Designing a minibinder against a MerR family transcriptional regulator

The starting design is a 91-residue minibinder that rests its first and fourth helices against a mostly helical surface of the target, a MerR family transcriptional regulator from Actinomycetes.

Target sequence: MSQDSAEQIDISADRHIQIGEVAERTELSIKTIRHYDDVGLVTPTERSVGGFRLYTETDVQRLLVIRRMKPLGFTLDEMRQLLGSLAILDSDAQGQDKAAAQAFLAECHT

Starting binder sequence: SEKEEKFFEVLRFQFYKIFKKLVEGTDVSDDDIEEAVEKLIEKLKKGNYKDQKILRKDIRKIIIEIREDLSKKDQNEYVEAIIAVFALLRQ

Computed backbone of the complex, before any changes:
């Protein structure tokens, strides 16, 4: 037996949600949600053994932000930067994520 | 606390970007945008919104003050965008 098999600590607080429920909760079409995955804007955390997209609650909240920002004229690139900057609040941000967050905060201080 | 201040700093920047879209094509100054954003931040810091209806009403007031000529539909779009960003960051 190699390394500790308990490395898969239960993250049950982040429940896995399939695309049909994601579409219901976000009021986005499945086609639109797949498109955002294809362009790397919101990529599902995992795929099931059968290949189904598995989203988290955080992924749903990201899609809700996108749904509200798109009609205001935000581009995909602007929304991508917004979502990347929000990652700094998770304290998991390192390297490039932190640099992007610092640049975003510096833009605030002009 | 430091984490709380970082949260509101990120929120200020995101709200600033939303308000920049809101006032696009007008003579509203960056100082006026910053003032509106700070007013919104202060209301959120009080943390007294048990009912989202009250929060939406207060956000709408701030939007109307800086951009009086928006339709109600457009006002609602900005209200919902602000709420969605706040909800995402609070996770």
């Amino acid at each position: 037996m190699s390394q500790d098999s308990a490395e898969q600590i239960d993250i049950s607080a982040d429940r896995h949600i399939q695309i049909g429920e994601v579409a219901e909760r976000t009021e986005l079409s499945i086609k639109t949600i797949r498109h955002y995955d294809d362009v790397g804007l919101v990529t599902p955390t995992e795929r099931s053994v059968g290949g189904f997209r598995l989203y988290t609650e955080t992924d749903v909240q990201r899609l809700l932000v996108i749904r509200r920002m798109k009609p205001l004229g935000f581009t995909l690139d602007e929304m991508r930067q917004l979502l990347g900057s929000l990652a700094i609040l998770d304290s998991d941000a390192q390297g490039q994520d932190k640099a992007a967050a610092q640049a975003f905060l510096a833009e605030c201080h002009t | 606390s430091e984490k709380e201040e970082k949260f509101f700093e990120v929120l200020r920047f995101q709200f600033y970007k939303i308000f920049k879209k809101l006032v696009e094509g007008t003579d509203v100054s960056d100082d006026d945008i910053e003032e509106a954003v700070e007013k919104l931040i202060e209301k959120l810091k009080k943390g007294n919104y048990k009912d989202q209806k009250i929060l939406r009403k207060d956000i709408r007031k701030i939007i109307i003050e800086i951009r009086e000529d928006l339709s109600k539909k457009d006002q609602n779009e900005y209200v919902e965008a602000i709420i969605a960003v706040f909800a995402l960051l609070r996770q």

All structures and binding effects here are computed, not measured. On binder helix 1, Val10 and Phe13 meet target Phe104, Gln14 touches target Leu82, and Lys17, Ile18 and Lys21 gather around target Phe74. On helix 4, Glu80, Ala81 and Ala84 line target Arg68, while Leu88 and Leu89 lie against target Leu86.

Each candidate is made from, and compared with, the best design so far, called the incumbent. Residues belong to the binder unless marked as the target's.

1. Problem: In the model, do Phe13Asn, Lys17Val and Glu80Asp tighten or loosen the complex? Solution: They loosen the modelled complex. Phe13 lies against target Phe104, Glu107 and Cys108, whereas the small, polar Asn13 finds no lasting partner. Val17 still touches target Phe74, and Asp80 gains a salt bridge to target Arg68, although Ala81 loses contact with that arginine. The missing aromatic ring plausibly outweighs the new charge pair. The starting design remains the incumbent.

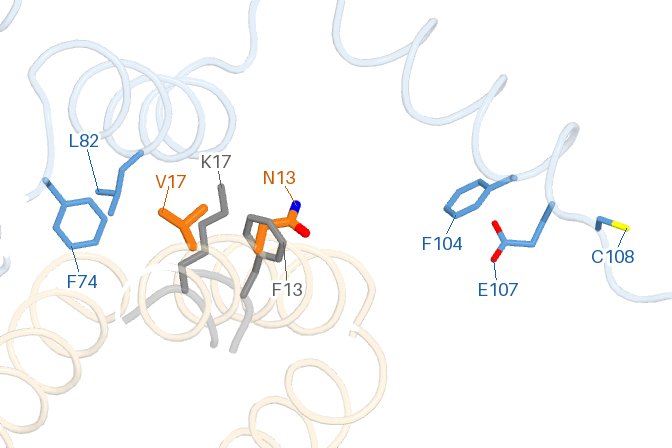
Phe13Asn and Lys17Val near target Phe74, Phe104 and Cys108, with old side chains gray, new ones orange and target residues blue. Dashes in these pictures mark polar contacts in a single prediction; some don't hold up in repeat predictions, and the text doesn't count them.

2. Problem: Does a variant with Leu88Lys and Gln91Ile retain, exceed or fall short of the incumbent's binding? Solution: It is predicted to fall far short. In the incumbent, Leu88 nestles among target Gln61, Arg62, Val65 and Leu86, and Gln91 hydrogen-bonds to target Thr58. The variant cannot be placed reliably, so its contacts are unknown. Putting a charge into the leucine's largely nonpolar site is a likely cost, and isoleucine has no side-chain group for hydrogen bonding.

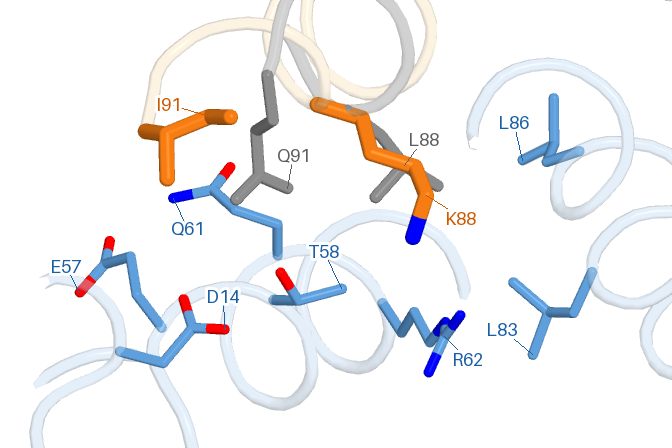
Leu88Lys and Gln91Ile, overlaid on the earlier design's pose, near target Thr58, Gln61, Arg62 and Leu86.

3. Problem: How do Lys6His, Gln14His and Leu89Thr rate as changes to binding? Solution: Harmful, by prediction. His14 keeps target Leu82, adds target Leu86 and hydrogen-bonds to target Ser85. However, His6 gives up the lysine's packing and backbone hydrogen bond with target Ile88, and Thr89 holds target Leu86 but not target Leu89. The binder shifts, taking Phe13 off target Phe104 and Cys108. These scattered losses seem to outweigh the local gain.

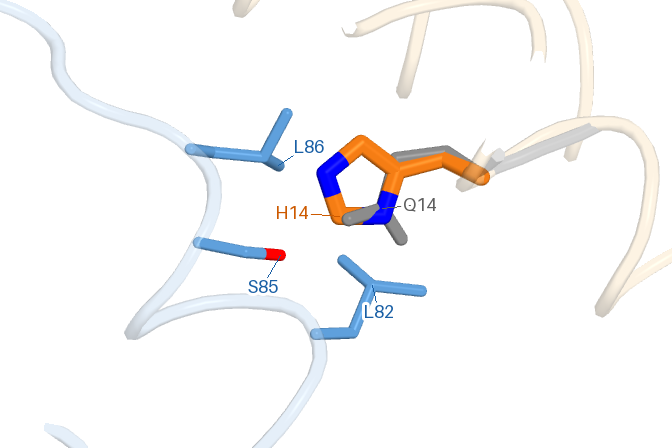
Gln14His beside target Leu82, Ser85 and Leu86, with the old binder overlaid on the new pose.

4. Problem: Do Ile18Val, Ala84Gly and Leu88Gln make the binder bind better? Solution: No, predicted binding is much worse, and no dependable arrangement emerges. Each change takes nonpolar surface from a contact: Ile18 with target Met69 and Phe74, Ala84 with target Val65 and Arg68, and Leu88 with the site around target Val65 and Leu86. Glycine also tends to destabilize helices. Any of the three could contribute.

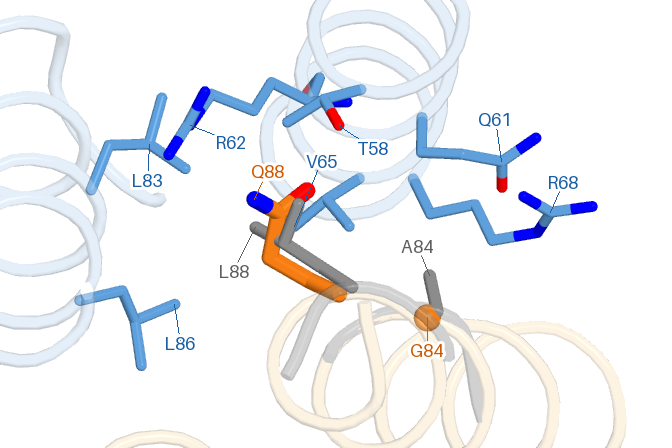
Leu88Gln and Ala84Gly with target Gln61, Arg62, Val65, Arg68 and Leu86.

5. Problem: Is the complex tighter or looser with Arg12Met, Glu77Tyr and Ala87Met? Solution: Much looser in the model, which leaves the binder's position uncertain. The old contacts do not explain this: Arg12 has no regular partner on the target, Glu77 only grazes target Pro71 and Leu72, and Ala87 just brushes target Gln61. Crowding or a disturbance to the binder's own fold is possible.

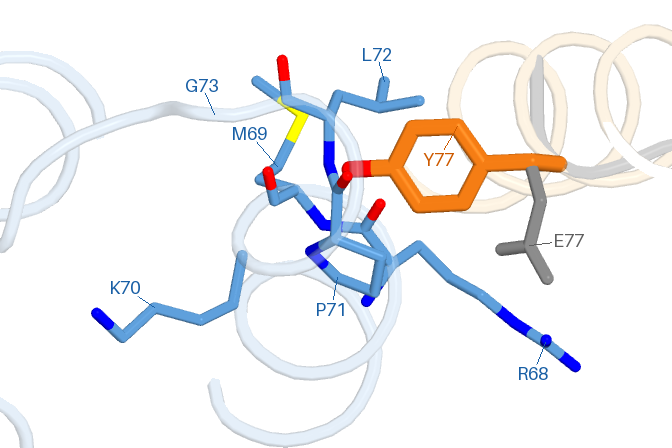
Glu77Tyr, superimposed on the earlier design's pose, near target Arg68, Pro71 and Leu72.

6. Problem: With Glu80Met, Ala87Lys and Gln91Met, does the binder retain, exceed or fall short of the incumbent's binding? Solution: It retains about the same predicted binding. Met80 leans on target Arg68 as the glutamate does, and Lys87 makes no persistent contact. Met91 exchanges a hydrogen bond to target Thr58 for packing along target Glu57 and Thr58, while keeping target Gln61. These positions appear fairly tolerant, but the changes are not carried forward.

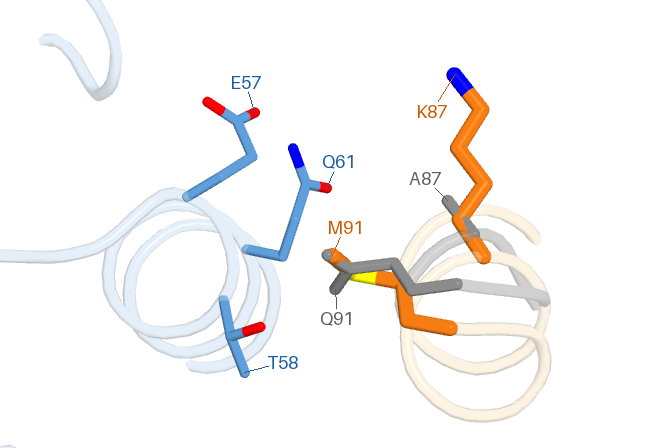
Gln91Met and Ala87Lys with target Glu57, Thr58 and Gln61.

7. Problem: How should Lys3Trp, Val10Ile and Ile18Thr be rated? Solution: The computed effect is harmful. Trp3 makes new contacts with target Leu89 and Ala93, and Lys6 gains a salt bridge to target Asp92. Yet Ile10 trades target Ile88 and Phe104 for target Ser85 and Leu105, and Phe13 also leaves target Phe104. Thr18 loses target Met69 and scarcely reaches target Phe74. New contacts at the edge probably cannot repay poorer coverage of the two rings.

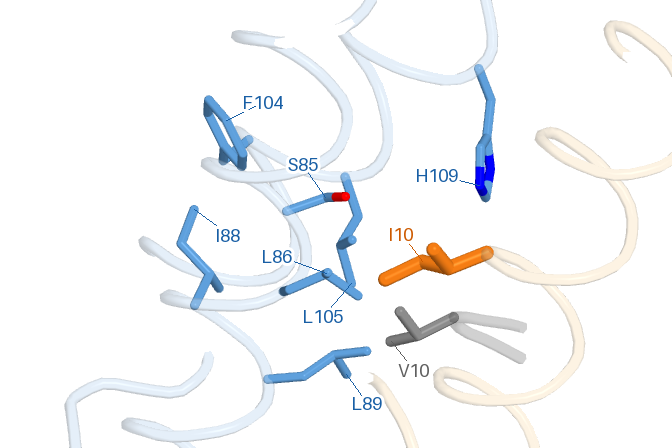
Val10Ile among target Ser85, Ile88, Leu89, Phe104 and Leu105.

8. Problem: Does binding improve with Ile18Val and Ala81Asp? Solution: No, it is predicted to drop sharply, with no trustworthy docking. Valine shortens the side chain that reaches target Met69 and Phe74. Ala81 sits against target Arg68, so aspartate might seem a natural partner, but a carboxylate in close quarters may shed water without forming a good salt bridge. The two effects cannot be separated here.

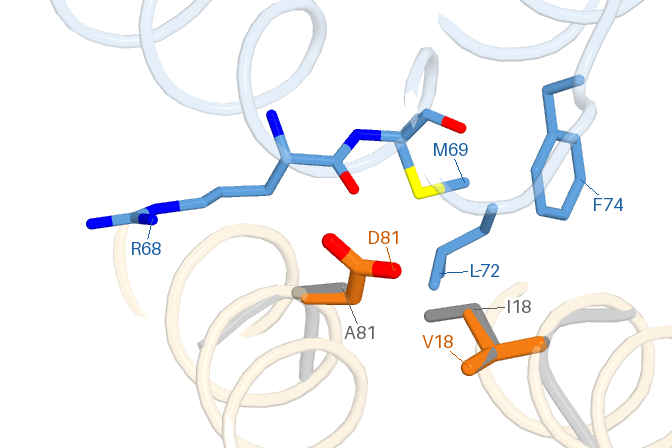
Ala81Asp and Ile18Val, placed on the earlier design's pose, with target Arg68, Met69, Leu72 and Phe74.

9. Problem: Do Arg12Trp and Ala84Val tighten or loosen the complex? Solution: They loosen it greatly in the model, and no convincing bound structure results. Ala84 fits against target Val65 and Arg68, where a branched valine may be too bulky. However, this candidate and candidate 5 both replace Arg12 and both fare very poorly, so that arginine could matter indirectly.

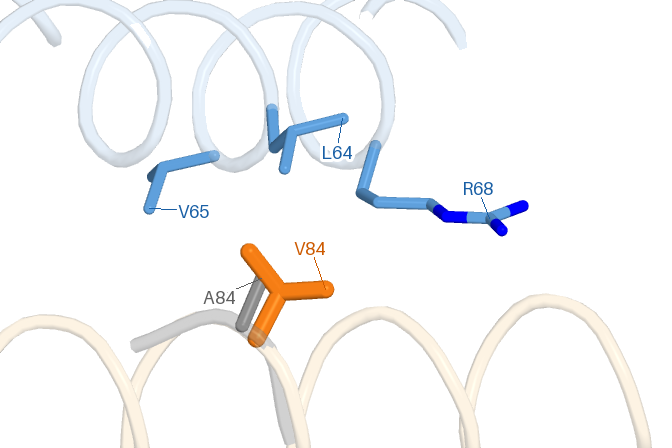
Ala84Val facing target Leu64, Val65 and Arg68.

10. Problem: Does the Lys6Gly, Val10Pro and Lys21Ala variant match, exceed or fall short of the incumbent? Solution: Its computed binding falls far short, and its placement is unresolved. In the incumbent, Lys6 and Val10 both touch target Ile88, while Lys21 bonds to the backbone of target Gly73 and pairs with target Glu78. Alanine can make neither polar link, and glycine and proline a turn apart probably disrupt helix 1.

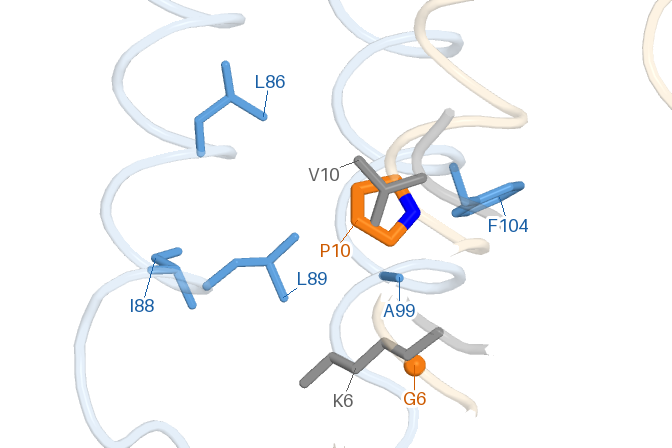
Val10Pro and Lys6Gly near target Ile88, Leu89 and Phe104.

11. Problem: Are Lys17Trp, Leu88Tyr and Gln91Leu beneficial, harmful or neutral? Solution: Harmful, according to the model. Trp17 extends from target Phe74 to target Glu78 and Leu82, and Tyr88 keeps the leucine's partners while hydrogen-bonding to target Arg62 and Asp90. Against that, Leu91 loses the hydrogen bond to target Thr58, the binder moves, and Phe13 parts from target Phe104. The larger rings may win local contacts at the expense of the overall fit.

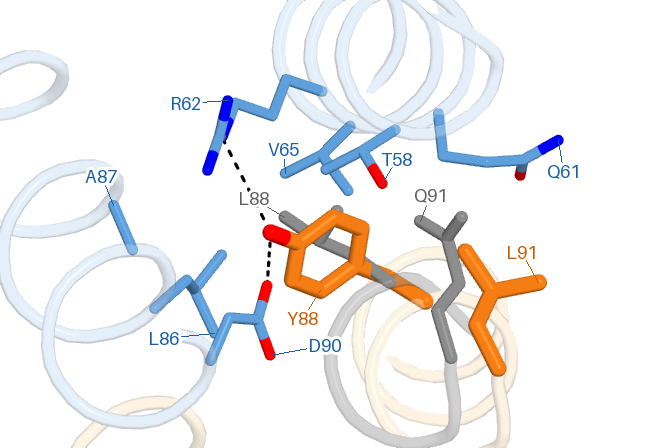
Leu88Tyr and Gln91Leu with target Thr58, Gln61, Arg62, Val65 and Asp90.

12. Problem: Do Glu9Ala, Lys21Arg and Glu80Asp make the binder bind better? Solution: Yes, predicted binding goes up. Arg21 keeps the lysine's contacts with target Gly73, Phe74 and Glu78 and adds a hydrogen bond to the backbone of target Leu72, as suits a side chain with several donors. Asp80 gains a salt bridge to target Arg68, while position 9 stays out of steady contact. Both new links may help, although the same bridge does not rescue candidate 1. All three changes pass into the new incumbent.

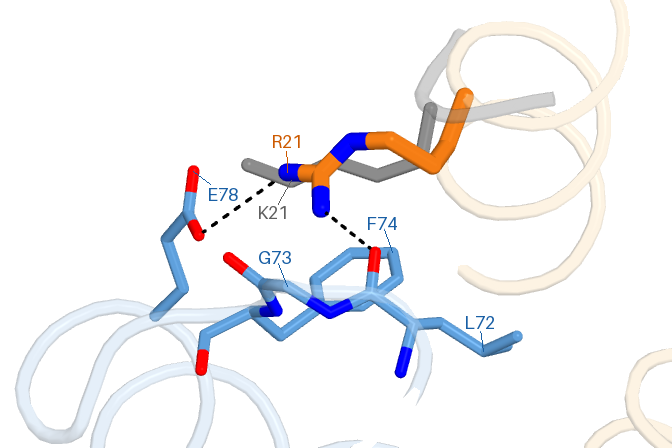
Lys21Arg beside target Leu72, Gly73, Phe74 and Glu78.

13. Problem: Is the complex tightened or loosened by Arg21Phe and Gln91Leu? Solution: The modelled complex is greatly loosened, with no reliable binding geometry. Phenylalanine can replace neither the arginine's hydrogen bonds to the backbone of target Leu72 and Gly73 nor its salt bridge to target Glu78. Leucine likewise removes the polar group near target Thr58. Since position 91 accepts methionine in candidate 6, position 21 is the likelier cause.

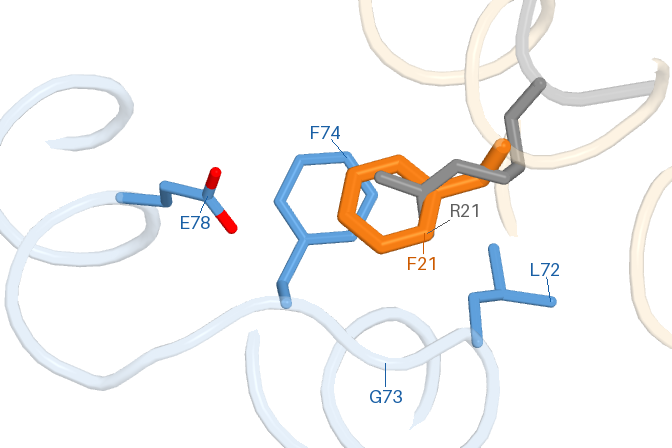
Arg21Phe with target Leu72, Gly73, Phe74 and Glu78.

14. Problem: Does a binder with Ile18Val and Tyr78Phe retain, exceed or fall short of the incumbent's binding? Solution: It is expected to fall short. Phe78 preserves the tyrosine's contact with target Leu72, and Val85 picks up target Leu82. Val18, however, only skims target Met69, against which isoleucine rests. The shorter side chain is the likelier culprit, consistent with candidates 4, 7 and 8, though the lost tyrosine hydroxyl could also matter.

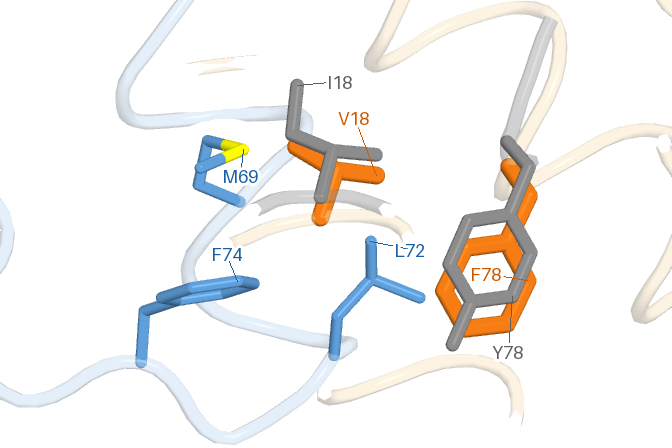
Ile18Val and Tyr78Phe near target Met69, Leu72 and Phe74.

15. Problem: How do Gln14Trp and Glu77Met rate as changes to binding? Solution: Beneficial, by prediction. Trp14 keeps target Leu82, adds target Gln81 and hydrogen-bonds to target Ser85. Met77 settles on target Pro71 and Leu72, a nonpolar patch that glutamate hardly reaches. Lys17 and Ile18 gain contact with target Phe74, although Arg21 loses its bonds to the target backbone and Lys6 leaves target Ile88. Broader nonpolar packing probably explains the gain, but neither change is tested alone. Both are carried forward in the new incumbent.

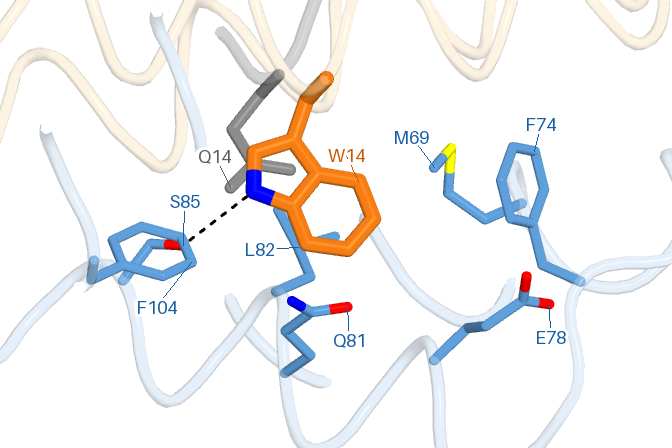
Gln14Trp among target Phe74, Gln81, Leu82 and Ser85.

16. Problem: Is binding better with Glu2Thr, Asp80Thr and Leu89Pro? Solution: No, it is computed to be worse. Position 2 has no stable contact either way. Thr80 still touches target Arg68 but lacks the salt bridge, and Pro89 gives up the leucine's hold on target Leu82 and Leu89. The binder repositions, and Val10 and Phe13 both lose target Phe104. Proline may also distort the end of helix 4.

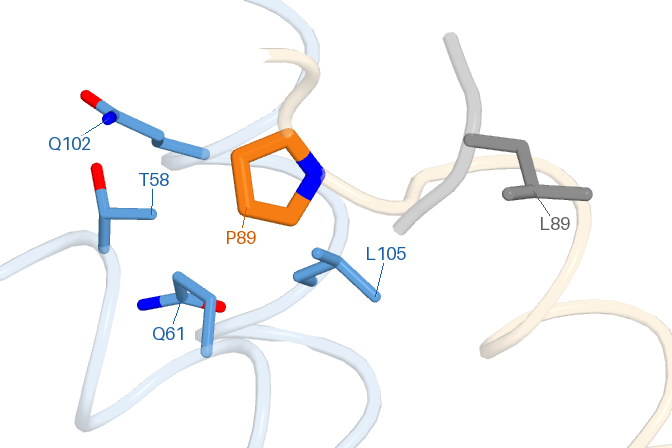
Leu89Pro with target Thr58, Gln61, Gln102 and Leu105, the old binder superimposed on the new pose.

17. Problem: Do Glu2Ile, Arg21Gln and Ala81Lys tighten or loosen the complex? Solution: They loosen the predicted complex. Ile2 finds no steady partner, and Gln21 makes a hydrogen bond to target Glu78 in place of the salt bridge. Lys81 presses on target Leu72 and Phe74, where alanine makes only glancing contact with the target. The binder shifts, with Lys17 losing target Phe74 and Ile18 losing target Met69. Despite added contacts at Trp14, the lost charge pair and extra bulk plausibly worsen the fit.

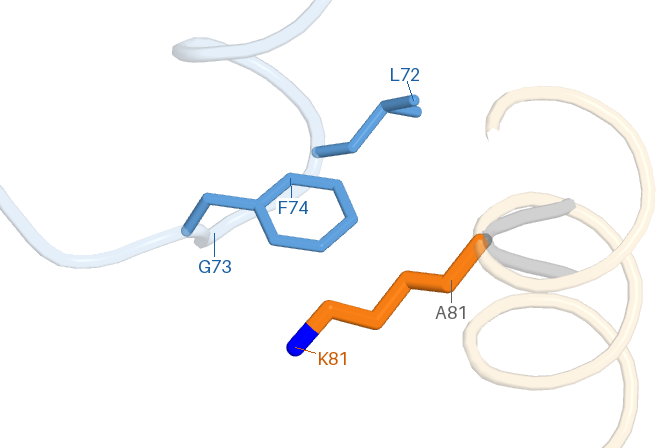
Ala81Lys near target Leu72, Gly73 and Phe74, with the old binder placed on the new pose.

The best design overall is candidate 15, which carries Glu9Ala, Gln14Trp, Lys21Arg, Glu77Met and Glu80Asp. Its predicted binding is far better than the starting design's, and its interface is modelled with confidence.

Final binder sequence: SEKEEKFFAVLRFWFYKIFKRLVEGTDVSDDDIEEAVEKLIEKLKKGNYKDQKILRKDIRKIIIEIREDLSKKDQNMYVDAIIAVFALLRQ

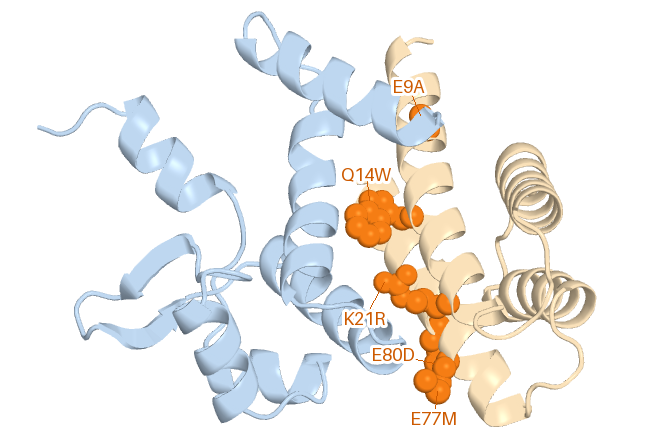
The whole final complex, with the target pale blue, the binder pale orange and side chains that differ from the start as orange spheres.

The predictions favor a broad nonpolar face across two helices, flanked by charge pairs, although changes made in groups leave each position's role an inference. On helix 1, they favor Val10 and an aromatic Phe13 against target Phe104, tryptophan at 14 beside target Gln81, Leu82 and Ser85, and the full reach of Ile18 toward target Met69 and Phe74. On helix 4, they favor Met77 and Tyr78 over target Leu72, small alanines at 81 and 84, and leucines at 88 and 89 for the patch formed by target Val65, Leu82, Leu86 and Leu89. A positive side chain at 21 suits target Glu78, and aspartate at 80 suits target Arg68.

The same predictions argue against proline or glycine in the contacting helices, smaller or polar replacements for Phe13, Ile18, Leu88 and Leu89, bulk or charge at 81, a larger side chain at 84, and perhaps replacing Arg12. They also disfavor gaining local contacts at the price of pulling helix 1 away from target Phe104 or Met69.